# Reading a nanobody interface on a bacterial GNAT acetyltransferase

The target is a bacterial GNAT family N-acetyltransferase: MKHKGTVLLETDRLILRKFEYTDSIDMFKNWGSDDKVTKYLSWQTHRDIKDSEEILNLWISKYEDISDYNWVIELKDIKEAIGNISIVKLEDANEACEIGYCISSQYWNKGITTEAFKAIIKYLFEEVGMNRICAKHDIDNVASGKVMQKCGMTYEGTLREVQIRNNRYSSLAVYSILKREWKN

The starting binder is a nanobody: DVQLVESGGGLVNPGGSLRLSCAASGRTLRYISVGWFRQAPGKEREFVVAIRALADKGDAVSLEGRFTISRDNAKNTVYLQINSLRPEDTAVYYCASAEPYPRSRLNDPDDYDYWGQGTLVTVSS

Backbone model:
């Protein structure tokens, strides 16, 4: 396994690339200010564009690290950033990682997240040399589970009441895919 | 790099309250996630409570809601308020920070990049 960082990837509808500071406009407009997007995630909705600018300043500063993987999802048809997909946890000793993602609620249920995730899985298996790729979702976030299934991932189990979120217990479903299972 | 310094620990009587501080340098705490963890002697490090990046207050912890996290952006400081202290709350308390990627959980210590040195809370019997 050898880290290669956030390289440009292209799909039928998407460009997956490094963030640029000017992406803050699209981030705030398209997903950062939307409570529906942040509902199940580790960050609170952006209140103004300065929040998006500061988050991007932080994310862009990490690209010097060849082990940082954080793509903006750009939709070709409108030439706008509509979300991100990233490695949120690396386990180099085990050649494994965990993927997190979010996109604009306007583009849910259109196969866009699945398209992006499959491109990332291909790159991580074929170019980086990962053996295991996993993702987790709140059990109430059924749409996220469907994305993982469409990517060919296997359900491994549910971490029952593993955290408190919004003053109630939250459970996480775990999905994974192994390199030997990847068929392009 | 982020440097985190906890303070406010000490010896307290059962039933009392204590406020711990986590002051940061090298990074604005508003734009990162911050968690509190604790470790009693001979036990594993335990998640207490976290505050999401950009949030002003965090989720309640399952310890009967006795722990509350808050953020003061002007002081670049996160607080842990501990109420109704019990002898079993005796531990070293750590603050930690994590990058604001789209994670589904904040209670895994392995997801935290930077850690403070800890502050000791002792609850007498």
């Amino acid at each position: 396994m050898k880290h290669k960082g956030t390289v440009l990837l292209e799909t039928d509808r998407l460009i997956l690339r490094k963030f640029e500071y000017t992406d803050s406009i699209d981030m705030f407009k398209n997903w950062g200010s939307d409570d529906k997007v942040t509902k199940y995630l580790s960050w609170q909705t952006h209140r103004d564009i300065k929040d998006s600018e500061e988050i991007l300043n932080l994310w862009i500063s990490k690209y010097e690290d060849i082990s940082d993987y954080n793509w903006v999802i750009e939709l070709k048809d409108i030439k706008e950033a509509i979300g991100n997909i990233s490695i949120v946890k690396l386990e180099d000793a085990n050649e494994a990682c965990e993927i997190g993602y979010c996109i604009s609620s306007q583009y849910w249920n259109k196969g866009i997240t699945t398209e992006a995730f499959k491109a990332i899985i291909k790159y991580l298996f074929e170019e980086v040399g990962m053996n295991r790729i996993c993702a987790k979702h709140d059990i109430d976030n059924v749409a996220s589970g469907k994305v993982m299934q469409k990517c060919g991932m296997t359900y491994e189990g549910t971490l029952r009441e593993v955290q408190i979120r919004n003053n109630r217990y939250s459970s996480l479903a775990v999905y994974s895919i192994l390199k030997r299972e990847w068929k392009n | 790099d982020v440097q985190l310094v906890e303070s406010g620990g000490g010896l307290v009587n059962p039933g009392g309250s204590l406020r711990l501080s986590c002051a940061a340098s090298g990074r604005t705490l508003r734009y990162i996630s911050v968690g509190w963890f604790r470790q009693a002697p001979g036990k594993e490090r335990e998640f207490v409570v976290a505050i999401r990046a950009l949030a002003d207050k965090g989720d309640a912890v399952s310890l009967e809601g006795r722990f509350t996290i808050s953020r003061d952006n002007a002081k670049n400081t996160v607080y842990l308020q501990i109420n109704s202290l019990r002898p079993e709350d005796t531990a070293v308390y750590y603050c930690a920070s994590a990058e604001p990627y789209p994670r589904s959980r904040l209670n895994d210590p392995d997801d935290y990049d930077y850690w403070g040195q800890g502050t000791l809370v002792t609850v007498s019997s």

Residues are numbered sequentially along each chain, without an antibody scheme. All structures and binding outcomes here are computed predictions, not measurements.

The target presents a helical face carrying Asp51, Ile55, Leu58 and Trp59, a loop around Ser42, and strands bearing Val88, Lys89 and Gln163. The binder's CDR1 lies mainly against the helix, CDR2 meets the loop, and CDR3 reaches across to the strands. Edits are always in the binder, and each mutant is compared with the parent, the best design so far.

## 1. Y101W and S104A

In CDR3, Tyr101 packs against target Trp59, Asn70 and Val88 and hydrogen-bonds to Asp68, while Ser104 bonds to target Lys136 and Gln163. Against the target, this mutant is predicted to perform worse than the parent. Tryptophan keeps the packing, but those hydrogen bonds disappear. Neither edit can be blamed individually, and the parent stays.

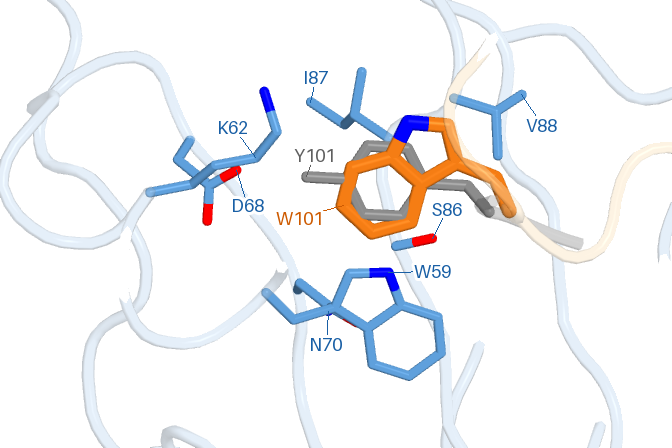
Y101W near target Trp59, Asp68 and Val88, with the old side chain gray, the new one orange and target residues blue. Throughout, dashed lines are the polar contacts of just the one model drawn; the text follows the consensus of the predictions, so the two can differ.

## 2. L54Q and A55D

In CDR2, Leu54 rests against target Gln44, His46 and Asp51, and Ala55 against Gln44. Benchmarked against the parent, the mutant ranks far lower for predicted binding and is dropped. No reliable pose emerges, so we can only infer that this patch dislikes polar replacements or added negative charge.

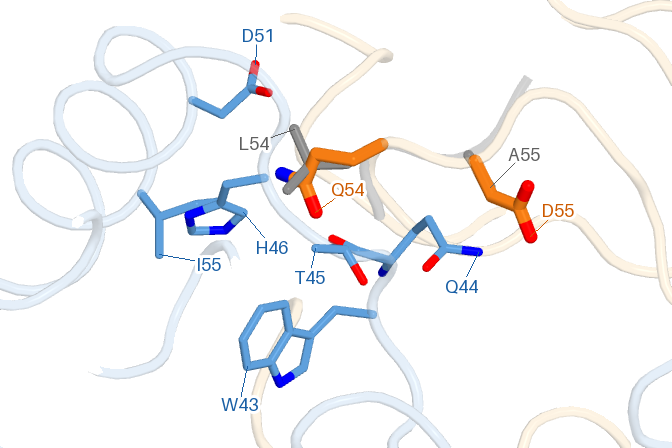
L54Q and A55D beside target Gln44, His46 and Asp51.

## 3. E99I and Y101W

CDR3's Glu99 only grazes target Leu58 and Lys62, while Tyr101 sits against Trp59 and Val88. With both edits, we expect tighter binding, and this mutant becomes the parent. Ile99 packs against target Leu58, plausibly a better partner for a hydrocarbon than for a carboxylate. Tryptophan again gives up the Asp68 bond, so that loss is tolerable here.

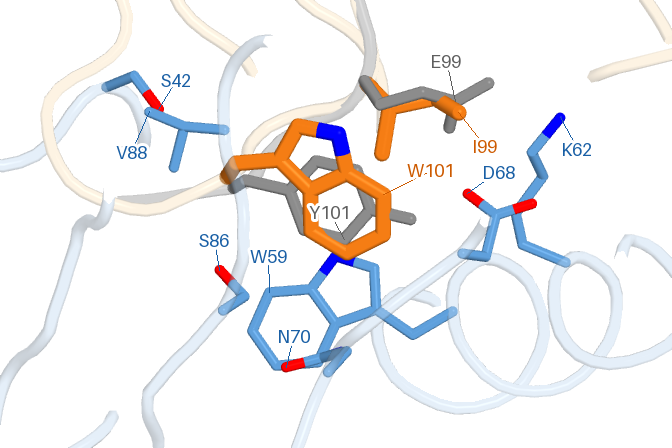
E99I and Y101W among target Trp59, Lys62 and Val88.

## 4. P109E and Y114T

Later in CDR3, Pro109 has no lasting target contact and Tyr114 just brushes target Lys62. The mutant is predicted to outperform the parent and replaces it. Neither new residue holds a contact, but binder Arg103 and Ser104 regain hydrogen bonds to target Ser42, Val88 and Gln163. The benefit may be indirect, through loop shape.

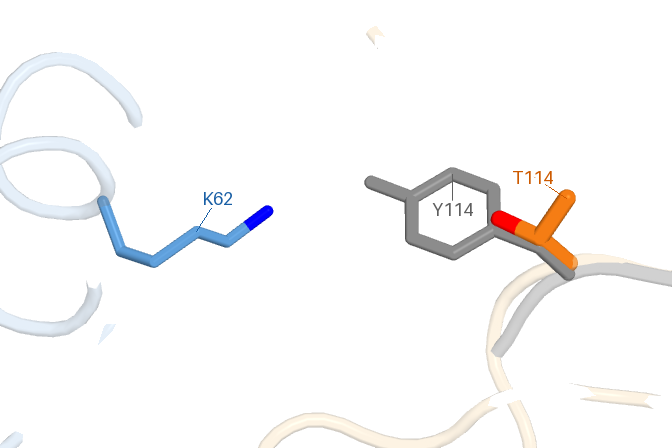
Y114T near target Lys62.

## 5. I99F and L106Y

Ile99 now lies against target Leu58 and Lys62, and Leu106, also in CDR3, against Ser42. The mutant ranks below the parent for predicted binding and is set aside. Phe99 adds target Trp59 and Tyr106 adds Arg165, but binder Pro100 loses target Trp43. The larger rings may displace their neighbors.

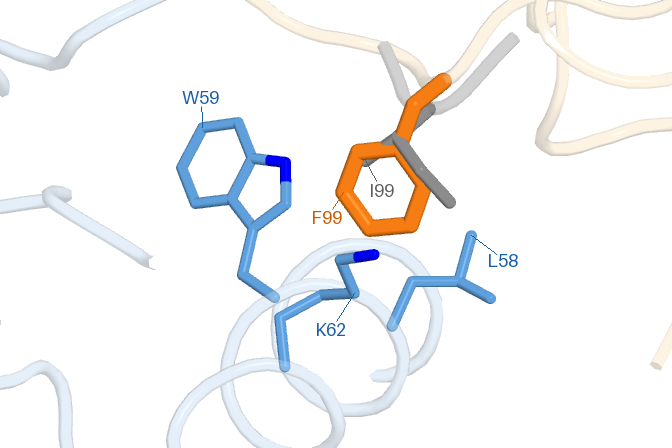
I99F against target Leu58, Trp59 and Lys62.

## 6. R52Y and L106P

CDR2's Arg52 bonds to the backbone of target Leu41 and lines Ser42, Trp43 and Gln44, near the like-charged Arg165. Leu106 touches target Ser42. With these edits, we expect roughly steady binding, so the parent stays. Tyr52 keeps only Ser42, which Pro106 scarcely reaches. Relief of charge repulsion may offset the lost contacts.

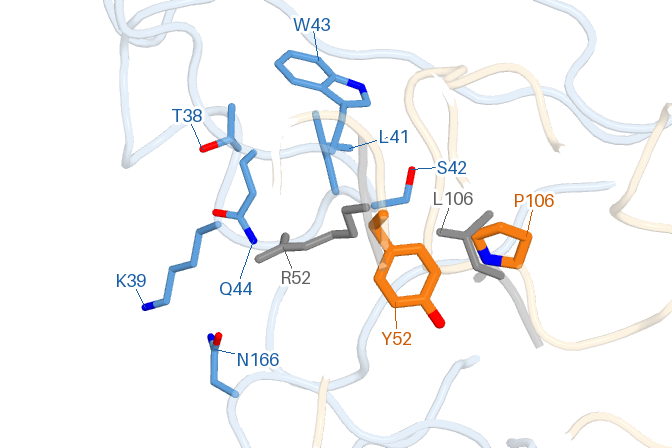
R52Y and L106P around target Leu41, Ser42 and Trp43.

## 7. P102R and D110Q

In CDR3, Pro102 nestles against target Gly100 and Tyr101, and Asp110 forms a salt bridge with target Lys89. Predicted performance is far worse, and the mutant is discarded. Arg102 pairs with target Asp68, but Gln110 loses the salt bridge and binder Trp101 loses its backbone bond to Ser42. Proline's rigidity may help position this loop.

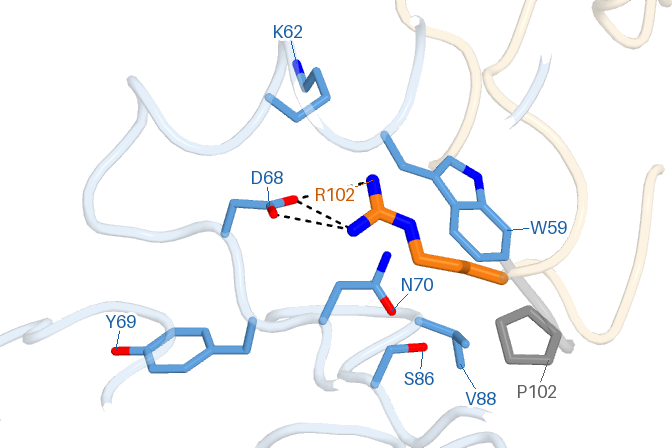
P102R near target Asp68 and Val88.

## 8. L54F and L106F

Leu54 contacts target Gln44, His46 and Asp51, and Leu106 contacts Ser42. Set against the parent, the mutant ranks lower for predicted binding and is not kept. Phe106 still meets Ser42, while Phe54 spreads onto target Trp43 and Ile55. Binder Tyr31 loses target Asp51 and Ile55, suggesting that the new ring crowds it out.

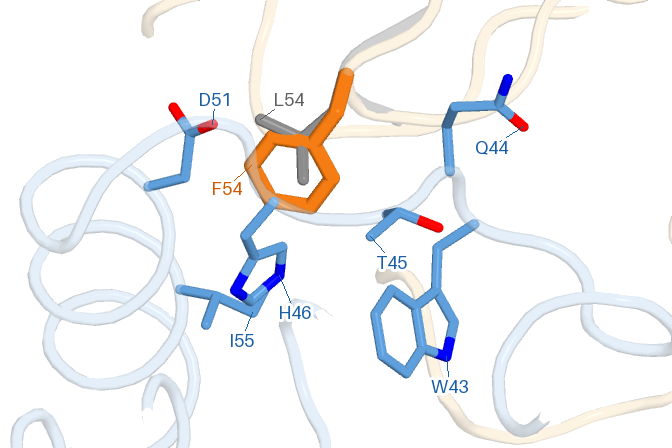
L54F beside target Trp43, Asp51 and Ile55.

## 9. Y31K and A55V

CDR1's Tyr31 covers target Asp51, Glu54 and Ile55, and Ala55 touches target Gln44. If we introduce these edits, we expect far looser binding, so the parent stands. With no dependable pose, the cause is uncertain. Lysine may be a poor substitute for a flat ring despite the nearby acids, or branched valine may not fit.

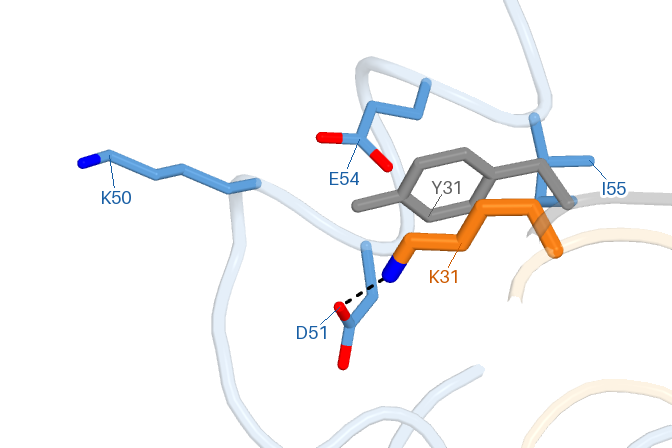
Y31K near target Asp51, Glu54 and Ile55.

## 10. S33D and R52K

CDR1's Ser33 hydrogen-bonds to the backbone of target Ser42, and Arg52 runs along the same loop. The mutant is predicted to do worse than the parent and is dropped. Asp33 holds no contact, Lys52 keeps only Ser42, and binder Ala53 loses its backbone bond to target Gln44. Together, the edits seem to unseat the binder from this loop.

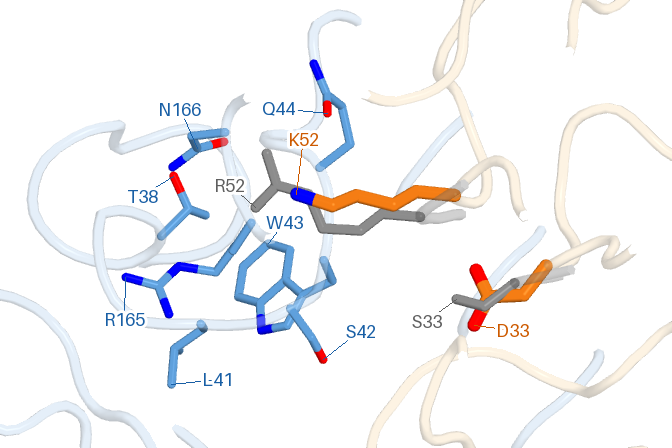
S33D and R52K at target Ser42, Trp43 and Gln44.

## 11. Y31S and I99F

Both positions face the target helix, Tyr31 at Asp51, Glu54 and Ile55, and Ile99 at Leu58 and Lys62. For predicted binding, the mutant ranks lower, and the parent remains. Phe99 keeps the same partners, while Ser31 hardly reaches the helix. Lost aromatic packing is a plausible cost, though Phe99 may contribute.

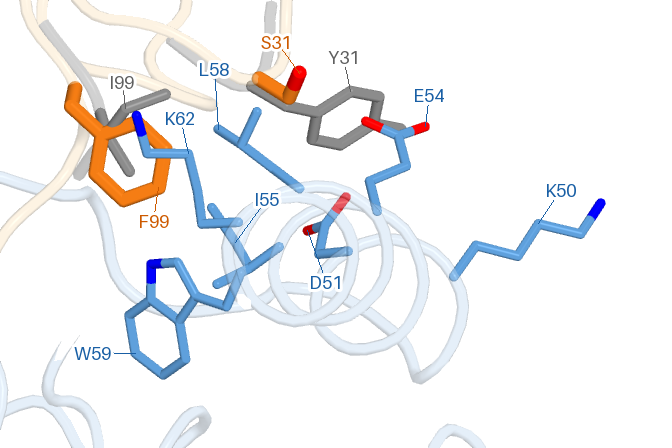
Y31S and I99F along target Glu54, Ile55 and Leu58.

## 12. P102Y and S104G

Pro102 sits on target Gly100 and Tyr101, while Ser104 bonds to target Lys136, Gln163 and Arg165. Here we expect looser binding, and the edits are not kept. Tyr102 adds target Leu41, Asn84 and Cys102, but Gly104 retains only the Arg165 bond, and binder Ile99 and Pro100 leave target Leu58. Both edits add backbone freedom, which may unsettle CDR3.

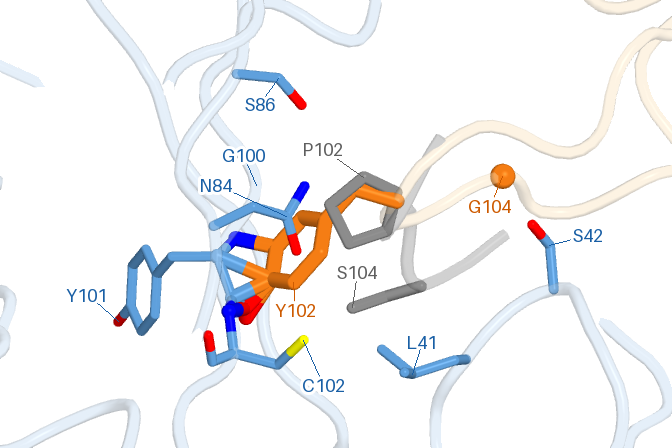
P102Y and S104G, with target Leu41, Gly100 and Tyr101.

## 13. I99F and R105Q

Ile99 contacts target Leu58 and Lys62. CDR3's Arg105 packs against target Leu172, close to the positive Lys89 and Lys136. The mutant is predicted to perform on par with the parent, which stays. Phe99 adds target Trp59, and Gln105 trades repulsion for a hydrogen bond to Lys136. Binder Asp110 loses its salt bridge, so gains and losses may cancel.

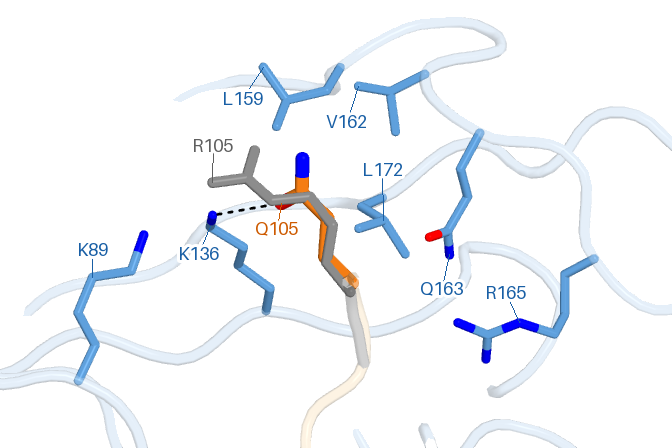
R105Q among target Lys89, Lys136 and Leu172.

## 14. L54R and L106F

Leu54 packs against target Gln44, His46 and Asp51, and Leu106 against Ser42. The mutant ranks far lower for predicted binding and is discarded. Phe106 keeps Ser42, while Arg54 forms a salt bridge with target Asp51 and binder Arg30 loses its own, suggesting competition. Mutant 8 also carries L106F, so arginine appears to suit position 54 even less than phenylalanine.

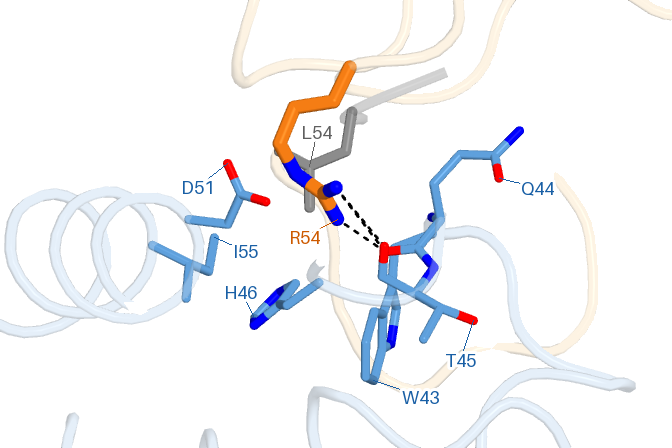
L54R near target Gln44, Thr45 and Asp51.

## 15. I32L and S104A

CDR1's Ile32 grazes target Leu58, and Ser104 bonds to target Lys136, Gln163 and Arg165. With these edits, we expect tighter binding, and both are carried forward. Leu32 still only skims Leu58. Ala104 keeps a backbone bond to Gln163, and binder Leu106 gains another, perhaps because the loop settles differently. S104A also appears in the weaker mutant 1, so context matters.

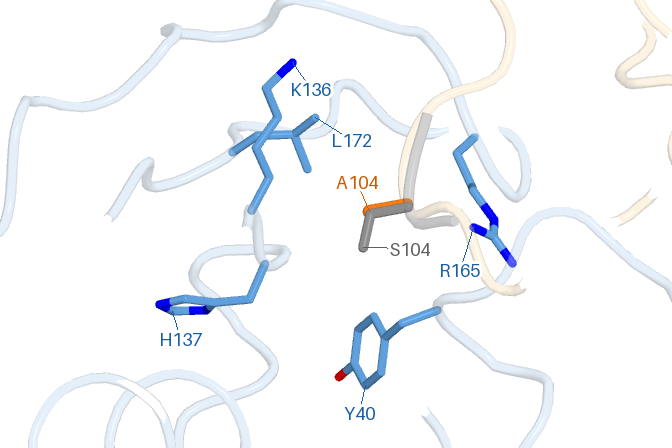
S104A near target Lys136, Arg165 and Leu172.

## What the target wants

Mutant 15, carrying I32L, E99I, Y101W, S104A, P109E and Y114T, is the best design and is predicted to bind far better than the start.

Its sequence is: DVQLVESGGGLVNPGGSLRLSCAASGRTLRYLSVGWFRQAPGKEREFVVAIRALADKGDAVSLEGRFTISRDNAKNTVYLQINSLRPEDTAVYYCASAIPWPRARLNDEDDYDTWGQGTLVTVSS

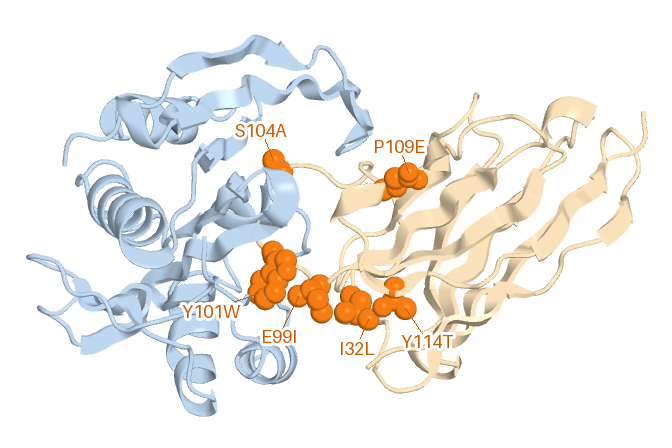
The final complex, with the target pale blue, the binder pale orange and changed side chains as orange spheres.

Since edits come in pairs, individual preferences are inferences. Along the target helix, the predictions favor an aromatic Tyr31, a positive Arg30 opposite Asp51, and an aliphatic Ile99 against Leu58. At the target loop, they favor a small Ser33, a moderately sized nonpolar Leu54 and a compact Ala55.

In CDR3, they favor an aromatic Trp101 against target Trp59 and Val88, a rigid Pro102, a small residue at 104, and acids at 108 and 110 facing target Lys89. Backbone hydrogen bonds to target Ser42, Gln44 and Gln163 complete the interface. Positions 52, 105 and 106 tolerate some substitutions.

The predictions disfavor bulky or polar replacements at 54, removing the ring at 31 and replacing Pro102, and phenylalanine at 99 never accompanies a gain. Above all, avoid winning a new contact by displacing those its neighbors already make.